# Fitting a nanobody to Thermus ribosomal protein L7

A surface that mixes leucine and proline with lysine and glutamate poses two chemical problems at once. Its nonpolar groups need a partner of matching shape to displace water, while its charged groups give up water only at a cost. Here a nanobody, the binder, faces such a surface on 50S ribosomal protein L7 from Thermus.

Target sequence: MAKHVPIRMCVACRKRRPKGELLRILLMPEGFRLDPTGKLPGRGAYVCPDNPECWTEKKLRRFAGARARALSEALVTLLGGTDGQNTHLPAG

Starting binder sequence: QLQLVESGGGLVQAGGSMRLSCAASGSITGYWMGWHRQAPGKQRELVAAIWYGFIDYDDSVKGRFTISRDNTKNTVYLQMNSLKVEDTAVYYCARSKFYDGDGAYWGQGTQVTVSS

This is the structural model for those sequences.
Amino acid sequence: MAKHVPIRMCVACRKRRPKGELLRILLMPEGFRLDPTGKLPGRGAYVCPDNPECWTEKKLRRFAGARARALSEALVTLLGGTDGQNTHLPAG
Amino acid sequence: QLQLVESGGGLVQAGGSMRLSCAASGSITGYWMGWHRQAPGKQRELVAAIWYGFIDYDDSVKGRFTISRDNTKNTVYLQMNSLKVEDTAVYYCARSKFYDGDGAYWGQGTQVTVSS
């Protein structure tokens, strides 16, 4: 039902969206973790899961610095197969 | 209005397998899709959820159940292997913008009965 949904900004494209529409990234001193459920403790950043431009190293550099390439690769791995791609199991 | 229709349930012996399907009348792309179950006298509980490439399972079904989806058919599946009597429940499909299921659309459910 109509709960208040916090608004967050994508670190790549700076678009503001409801938090539930974004992928949470947990910041750590030595890197990052992807946090789709939002359950992990700590400060989070957010990225659009539906816009491949937001997963590019270039767009992520201001946020991630030297980690931008690794973050880009992790995002492409998690998100990049979903535009018409399927996770399909053989009929059992 | 979005409709979710589960199918594939029925009676199966313990140790057996069963595949559930959930056909959506609209797009499932970008949404949390999940399977929940409710045994008699118990609360509905999350069994498996999928969002883009992320998959989460309840500990009681890990290694036995597999969730998958076909976005071009707007369909989500649950492959259930090594079934146990305790898996007996009505299984519901859900589509939500949120992991916790807030504002979810629900199917009517399909009965799964596992006999010993």
């Amino acid at each position: 039902m109509a709960k208040h949904v916090p608004i967050r900004m994508c670190v790549a494209c700076r678009k503001r969206r409801p938090k539930g529409e974004l992928l949470r990234i947990l910041l750590m001193p030595e890197g990052f973790r992807l946090d789709p459920t939002g359950k992990l403790p700590g400060r989070g950043a957010y990225v659009c899961p539906d816009n491949p431009e937001c997963w590019t190293e270039k767009k992520l550099r201001r946020f991630a610095g030297a980690r931008a390439r690794a973050l880009s690769e992790a995002l492409v791995t998690l998100l990049g197969g979903t535009d018409g791609q399927n996770t399909h199991l053989p009929a059992g | 209005q979005l409709q979710l229709v589960e199918s594939g349930g029925g009676l199966v012996q313990a140790g057996g397998s069963m595949r559930l399907s959930c056909a959506a009348s609209g797009s499932i792309t970008g949404y949390w899709m999940g399977w929940h179950r409710q045994a008699p006298g118990k609360q509905r509980e999350l069994v498996a959820a999928i969002w883009y490439g992320f998959i989460d399972y309840d500990d009681s079904v890990k290694g036995r159940f597999t969730i998958s989806r076909d976005n071009t058919k707007n369909t989500v599946y649950l492959q259930m292997n090594s079934l146990k009597v305790e898996d007996t429940a009505v299984y519901y499909c859900a589509r939500s913008k949120f992991y916790d299921g807030d504002g979810a659309y629900w199917g009517q459910g399909t009965q799964v009965t596992v006999s010993s």

Every structure and outcome below is a computed view of the interface, with no laboratory measurement behind it. Residues are numbered sequentially along each chain, without an antibody numbering scheme. Each trial makes one or more replacements in the template, the best design so far, and is judged against it.

## Trial 1: W51S and F54L

In the binder's CDR2 loop, Trp51 rests against target Leu23, Pro36 and Pro49, and Phe54 against target Pro36 and Thr37. Per the model, replacing them with serine and leucine probably impairs recognition severely. No reliable binding geometry emerges. Lost aromatic surface is a plausible cause, although the two replacements cannot be separated.

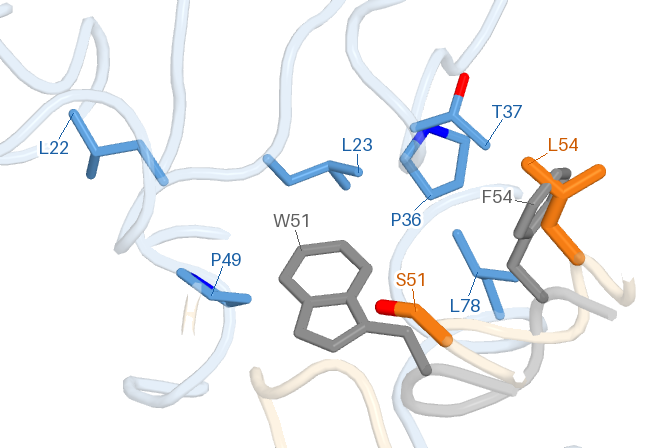
W51S and F54L near target Leu23, Pro36, Thr37 and Pro49, with old side chains gray, new ones orange and target residues blue. Dashes in these pictures mark polar contacts in a single prediction; the discussion ignores those that don't recur across predictions.

## Trial 2: T29S

This replacement removes a methyl group from CDR1 residue Thr29, which has no lasting contact with the target. T29S is predicted to be neutral for binding. Serine is equally unengaged, which may explain the tolerance. Binder Asn71 gains a contact with target Gly84, but the template stands.

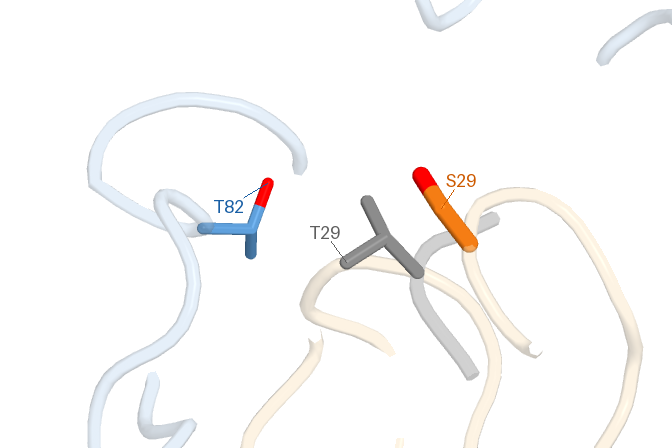
T29S, shown with target Thr82.

## Trial 3: I50W and Y99Q

Ile50 in CDR2, which makes no consistent target contact, becomes tryptophan. Tyr99 in CDR3, which lies against target Thr37 and Lys39, becomes glutamine. Modeling suggests that the binder loses affinity. Its placement becomes uncertain, so the contacts cannot show whether added bulk, the missing tyrosine ring or both are responsible.

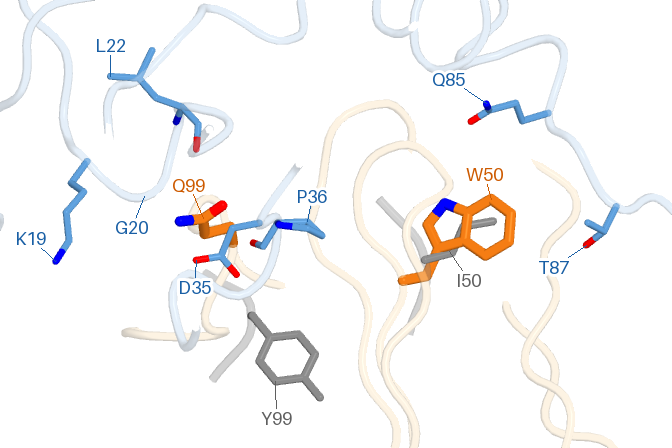
I50W and Y99Q, with target residues including Lys19, Gly20, Asp35 and Pro36.

## Trial 4: Y52K

Binder Tyr52, which lies against target Pro49 and Leu79, becomes lysine. Predicted engagement of the target wanes, and the variant has no well-defined bound position. A flexible, charged chain is probably a poor substitute for a ring beside these nonpolar residues.

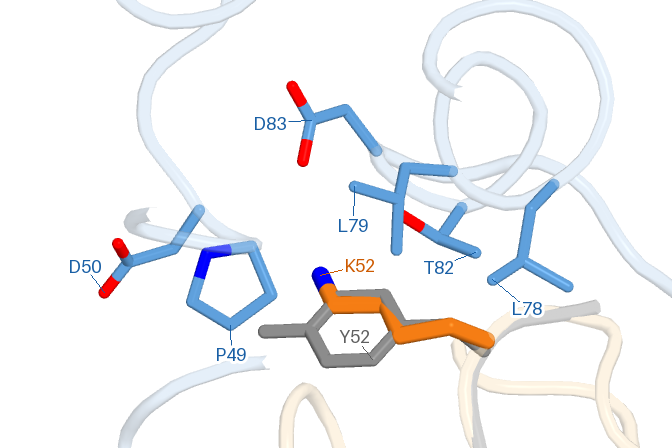
Y52K laid onto the template's pose, near target Pro49, Asp50, Leu78 and Leu79.

## Trial 5: F54L and F98T

Two binder phenylalanines are replaced: Phe54, which covers target Pro36 and Thr37, and Phe98, which meets target Val5 and Gly20. Per the model, the pair probably impairs recognition. The complex is too uncertain to assign new contacts, and either missing ring could account for the result. The starting design remains the template.

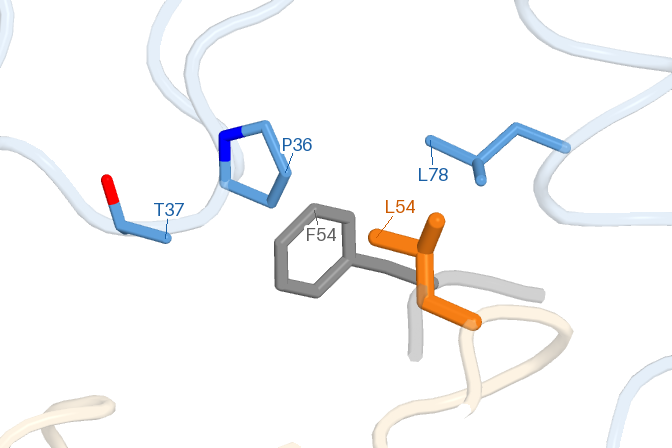
F54L beside target Pro36, Thr37 and Leu78.

## Trial 6: K97A

Lys97 in CDR3 forms a salt bridge with target Glu21. Its replacement by alanine is predicted to be favorable for binding, and K97A enters the template. Ala97 only grazes target Gly20, and the binder shifts on the target. The local contacts do not explain the gain, though the new placement may be worth more than the lost ion pair.

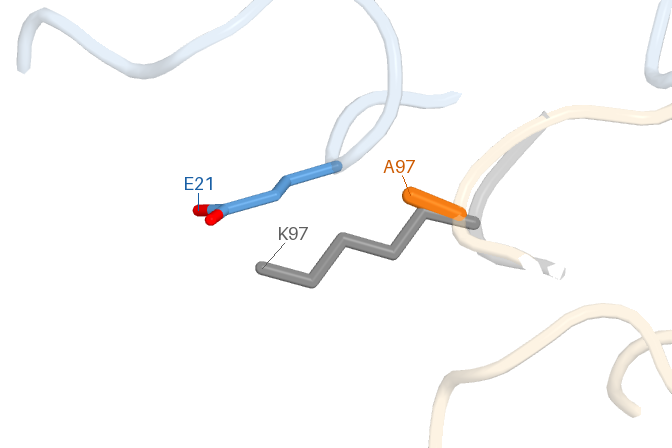
K97A, shown with target Glu21.

## Trial 7: W32V and Y52F

Trp32 in CDR1, which leans on target Pro36 and Thr37, becomes valine, while binder Tyr52, against target Pro49 and Leu79, loses its hydroxyl. Modeling suggests a large loss of affinity. No dependable arrangement of the complex remains. Valine may be too short to stand in for the indole, the hydroxyl may matter, or both.

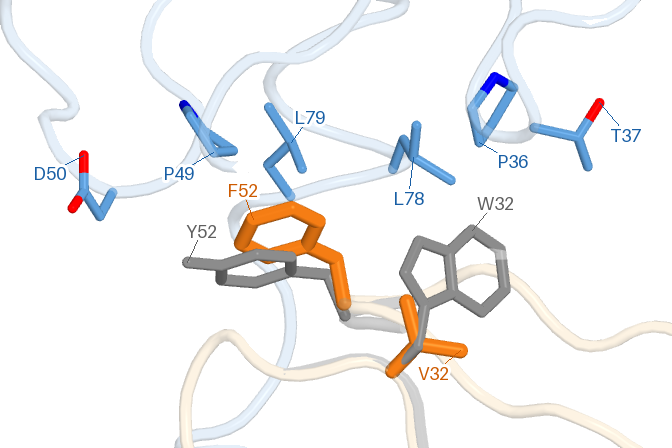
W32V and Y52F laid onto the template's pose, near target Pro36, Thr37, Pro49 and Leu79.

## Trial 8: Y52F and A97Y

Binder Tyr52, the partner of target Pro49 and Leu79, again becomes phenylalanine, and binder Ala97, in light contact with target Gly20, becomes tyrosine. Predicted engagement falls sharply, with no trustworthy bound geometry. The recurrence of Y52F casts suspicion on the missing hydroxyl, but a bulky ring at position 97 could be disruptive by itself.

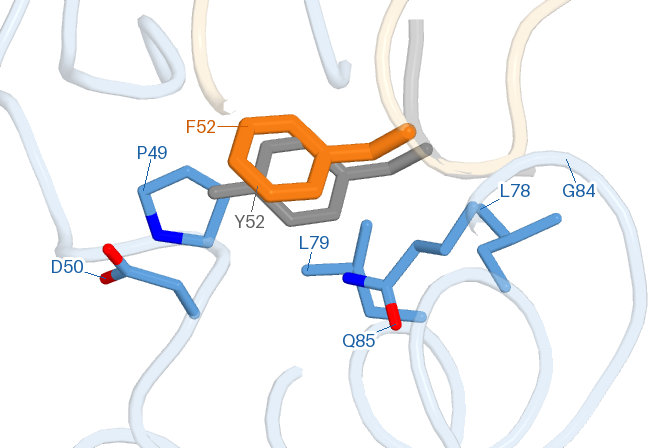
Y52F near target Pro49, Asp50, Leu78 and Leu79.

## Trial 9: F54Y and F98T

Binder Phe54, over target Pro36 and Thr37, gains a hydroxyl, and binder Phe98, against target Val5 and Gly20, becomes threonine. Per the model, the pair probably enhances recognition, and both replacements are carried forward.

Tyr54 keeps the same partners, Thr98 has no persistent contact, and the binder repositions. The contrast with trial 5, where F98T accompanies Leu54, suggests that position 54 prefers an aromatic ring, although the templates also differ at position 97.

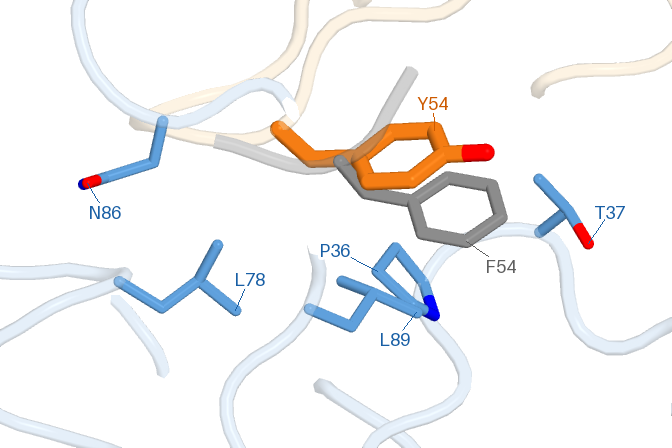
F54Y with target Pro36, Thr37, Leu78, Asn86 and Leu89.

## Trial 10: G53Y and Y54F

Binder Gly53, whose backbone hydrogen-bonds to that of target Leu78, becomes tyrosine. Binder Tyr54, on target Pro36 and Thr37, returns to phenylalanine. The combination is predicted to be strongly unfavorable for binding.

Phe54 preserves its contacts, whereas Tyr53 meets target Gly81 and loses the hydrogen bond. This pattern suggests that a large side chain disturbs the close approach of the two backbones.

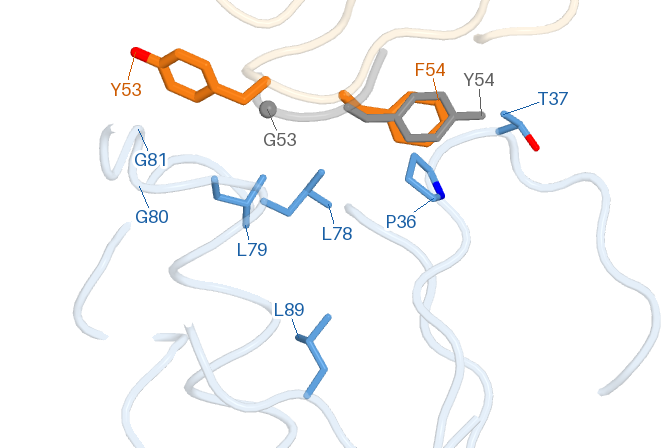
G53Y and Y54F near target Pro36, Thr37, Leu78 and Gly81.

## Trial 11: G53A

Binder Gly53, hydrogen-bonded to the backbone of target Leu78, now receives a methyl group. Modeling suggests that the binder gains affinity, and G53A joins the template.

Ala53 retains the bond and also nestles against Leu78. Nearby, binder Trp51 reaches target Leu79, and binder Tyr52 forms a hydrogen bond to the backbone of target Pro49. The methyl probably fills a small space, and alanine's more restricted backbone may steady the loop.

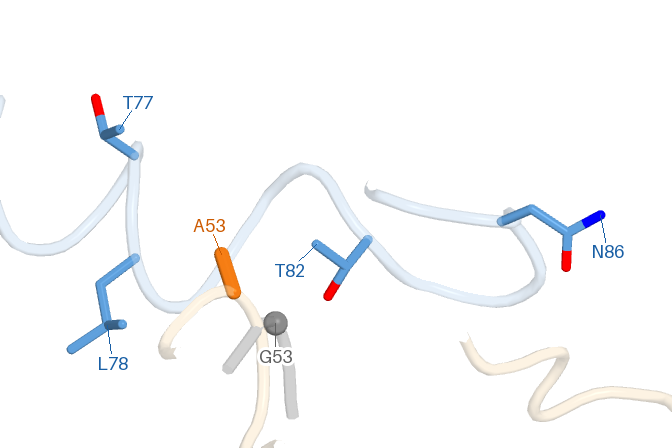
G53A with target Thr77, Leu78, Thr82 and Asn86.

## Trial 12: A53H and Y99L

Histidine replaces binder Ala53, seated against target Leu78, and leucine replaces binder Tyr99, which here touches target Thr37. Predicted engagement drops steeply.

Leu99 still touches Thr37. His53 keeps the backbone bond, contacts target Leu78, Leu79, Gly84 and Gln85, and hydrogen-bonds to the backbones of target Gly80 and Gln85. These richer contacts do not explain the loss. Ordering a glycine-rich stretch of the target may be costly, or the ring at position 99 may be missed.

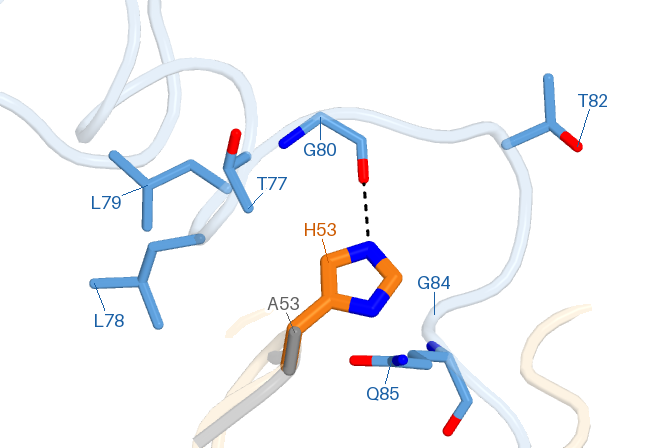
A53H among target Leu78, Leu79, Gly80, Gly84 and Gln85.

## Trial 13: Y54F

Binder Tyr54, against target Pro36 and Thr37, loses its hydroxyl with no accompanying replacement. Per the model, Y54F probably leaves recognition intact, and the template keeps tyrosine.

Phe54 holds the same contacts, while binder Asn71 picks up target Asp83. The hydroxyl appears dispensable, which indirectly points to F98T for the gain in trial 9 and to G53Y for the loss in trial 10.

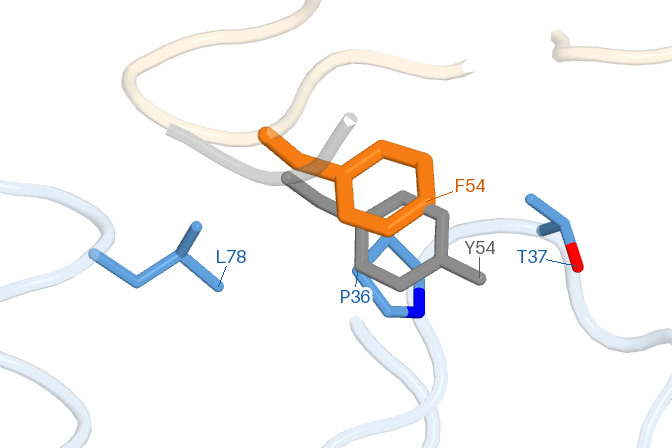
Y54F beside target Pro36, Thr37 and Leu78.

## Trial 14: Y54F and A97K

Binder Tyr54, over target Pro36 and Thr37, again becomes phenylalanine, while binder Ala97, brushing target Gly20, returns to lysine. The pair is predicted to be favorable for binding, and both enter the template.

Phe54 keeps its partners, and Lys97 lies against target Glu21 and restores the salt bridge. Binder Thr98 now meets target Gly20, while binder Trp32 loses target Thr37. Because Y54F alone is neutral, lysine probably supplies the gain. Its removal helps in trial 6, so its value seems to depend on context, perhaps on having threonine rather than phenylalanine next to it.

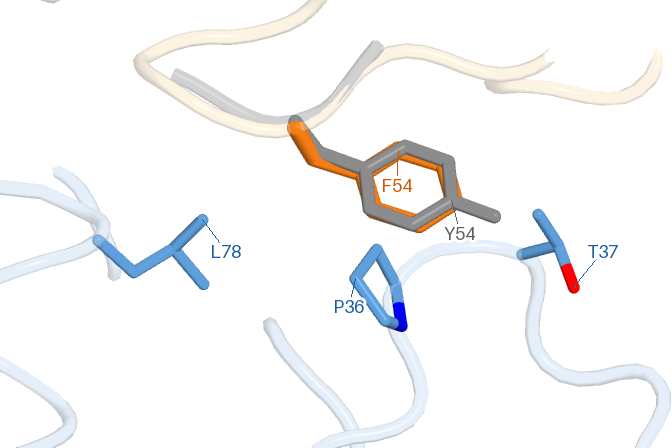
Y54F, shown with target Pro36, Thr37 and Leu78.

## Trial 15: D100W

Asp100 in CDR3, which in this template forms a salt bridge with target Lys39, becomes tryptophan. Modeling suggests that the binder loses affinity. Trp100 only skims target Thr37, although binder Tyr99 gains a hydrogen bond to Lys39. Trading a charged group for a large ring with little to cover is the likely cost.

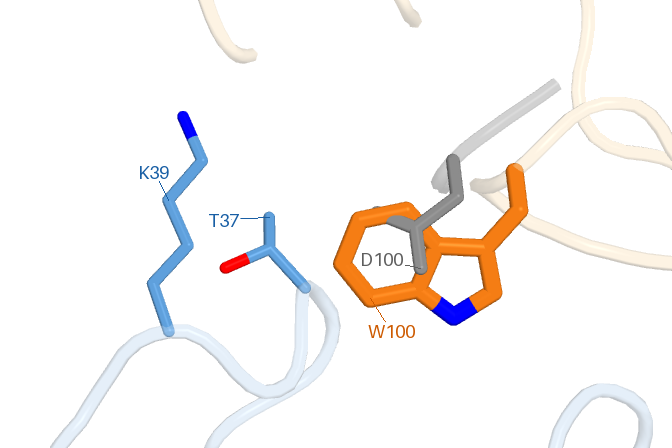
D100W with target Thr37 and Lys39.

## Trial 16: D102A

Alanine replaces binder Asp102, the salt-bridge partner of target Lys3. Predicted engagement persists essentially unchanged, and the template keeps aspartate.

Ala102 makes no stable contact, and the bridge from binder Asp100 to target Lys39 also disappears. These ion pairs may barely repay the cost of shedding water. If so, the loss with D100W reflects the incoming tryptophan more than the broken bridge.

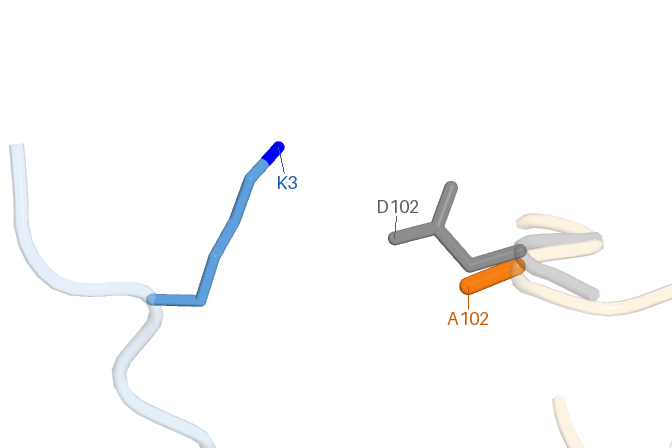
D102A, shown with target Lys3.

## Trial 17: A53H and F54I

Binder Ala53, bonded to and resting on target Leu78, becomes histidine, and binder Phe54, over target Pro36 and Thr37, becomes isoleucine. Per the model, the pair probably impairs recognition greatly. The binder cannot be placed reliably. The result fits both a size limit at position 53 and an aromatic preference at 54, without isolating either.

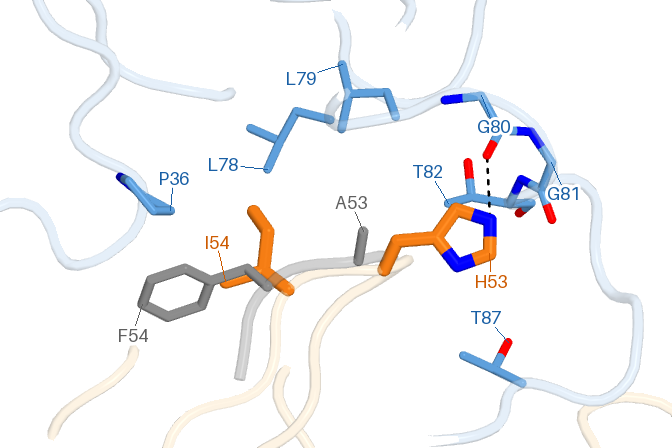
A53H and F54I near target Pro36, Leu78, Leu79 and Gly80.

## Trial 18: T98S

Binder Thr98, in contact with target Gly20, becomes serine. T98S is predicted to be neutral for binding, and the template is unchanged. Ser98 maintains the contact, so the threonine methyl appears to add little.

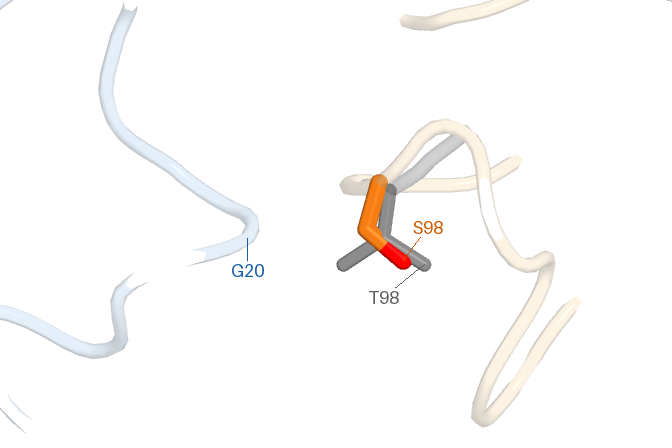
T98S beside target Gly20.

## The resulting design

The best design overall is the template established in trial 14.

Final binder sequence: QLQLVESGGGLVQAGGSMRLSCAASGSITGYWMGWHRQAPGKQRELVAAIWYAFIDYDDSVKGRFTISRDNTKNTVYLQMNSLKVEDTAVYYCARSKTYDGDGAYWGQGTQVTVSS

It differs from the start only by G53A and F98T, since positions 54 and 97 return to their original residues. Its interface is modeled with confidence, and its predicted binding is far better than that of the starting design.

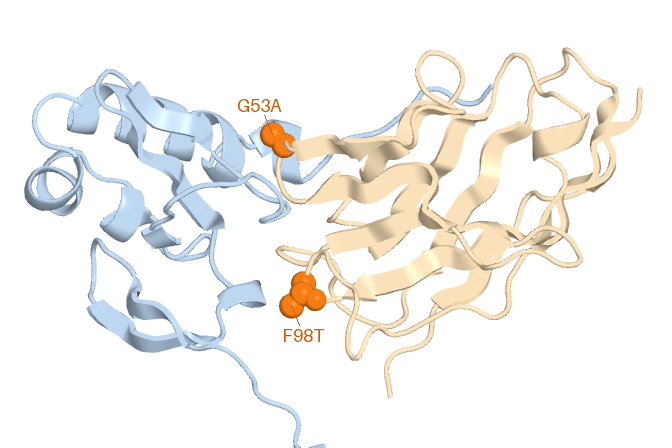
The whole final complex, with the target pale blue, the binder pale orange and the side chains changed by G53A and F98T as orange spheres.

## What this target asks of a binder

The predictions favor aromatic side chains over the target's largely nonpolar patch. Binder Trp51 covers Leu23, Pro36, Pro49 and Leu79 there, Tyr52 meets Pro49 and Leu79 and hydrogen-bonds to the Pro49 backbone, and Trp32 rests on Pro36. Either phenylalanine or tyrosine at binder position 54 serves against target Pro36 and Thr37. Amid these rings, position 53 does best with alanine, which touches target Leu78 while preserving the backbone hydrogen bond.

In CDR3, the predictions favor threonine or serine at position 98 beside target Gly20 and, in that setting, Lys97 paired with target Glu21. Binder Tyr99 lies over target Thr37 and Lys39. The salt bridges from binder Asp100 and Asp102 appear less important, though aspartate is preferred to tryptophan at position 100.

They disfavor lysine at binder position 52, bulky rings at 53 and nonaromatic replacements at 32, 51, 54 and 99, although the evidence for the last two groups comes only from paired replacements. On this surface, the predictions reward a close fit around an intact aromatic cluster more than the mere addition of contacts.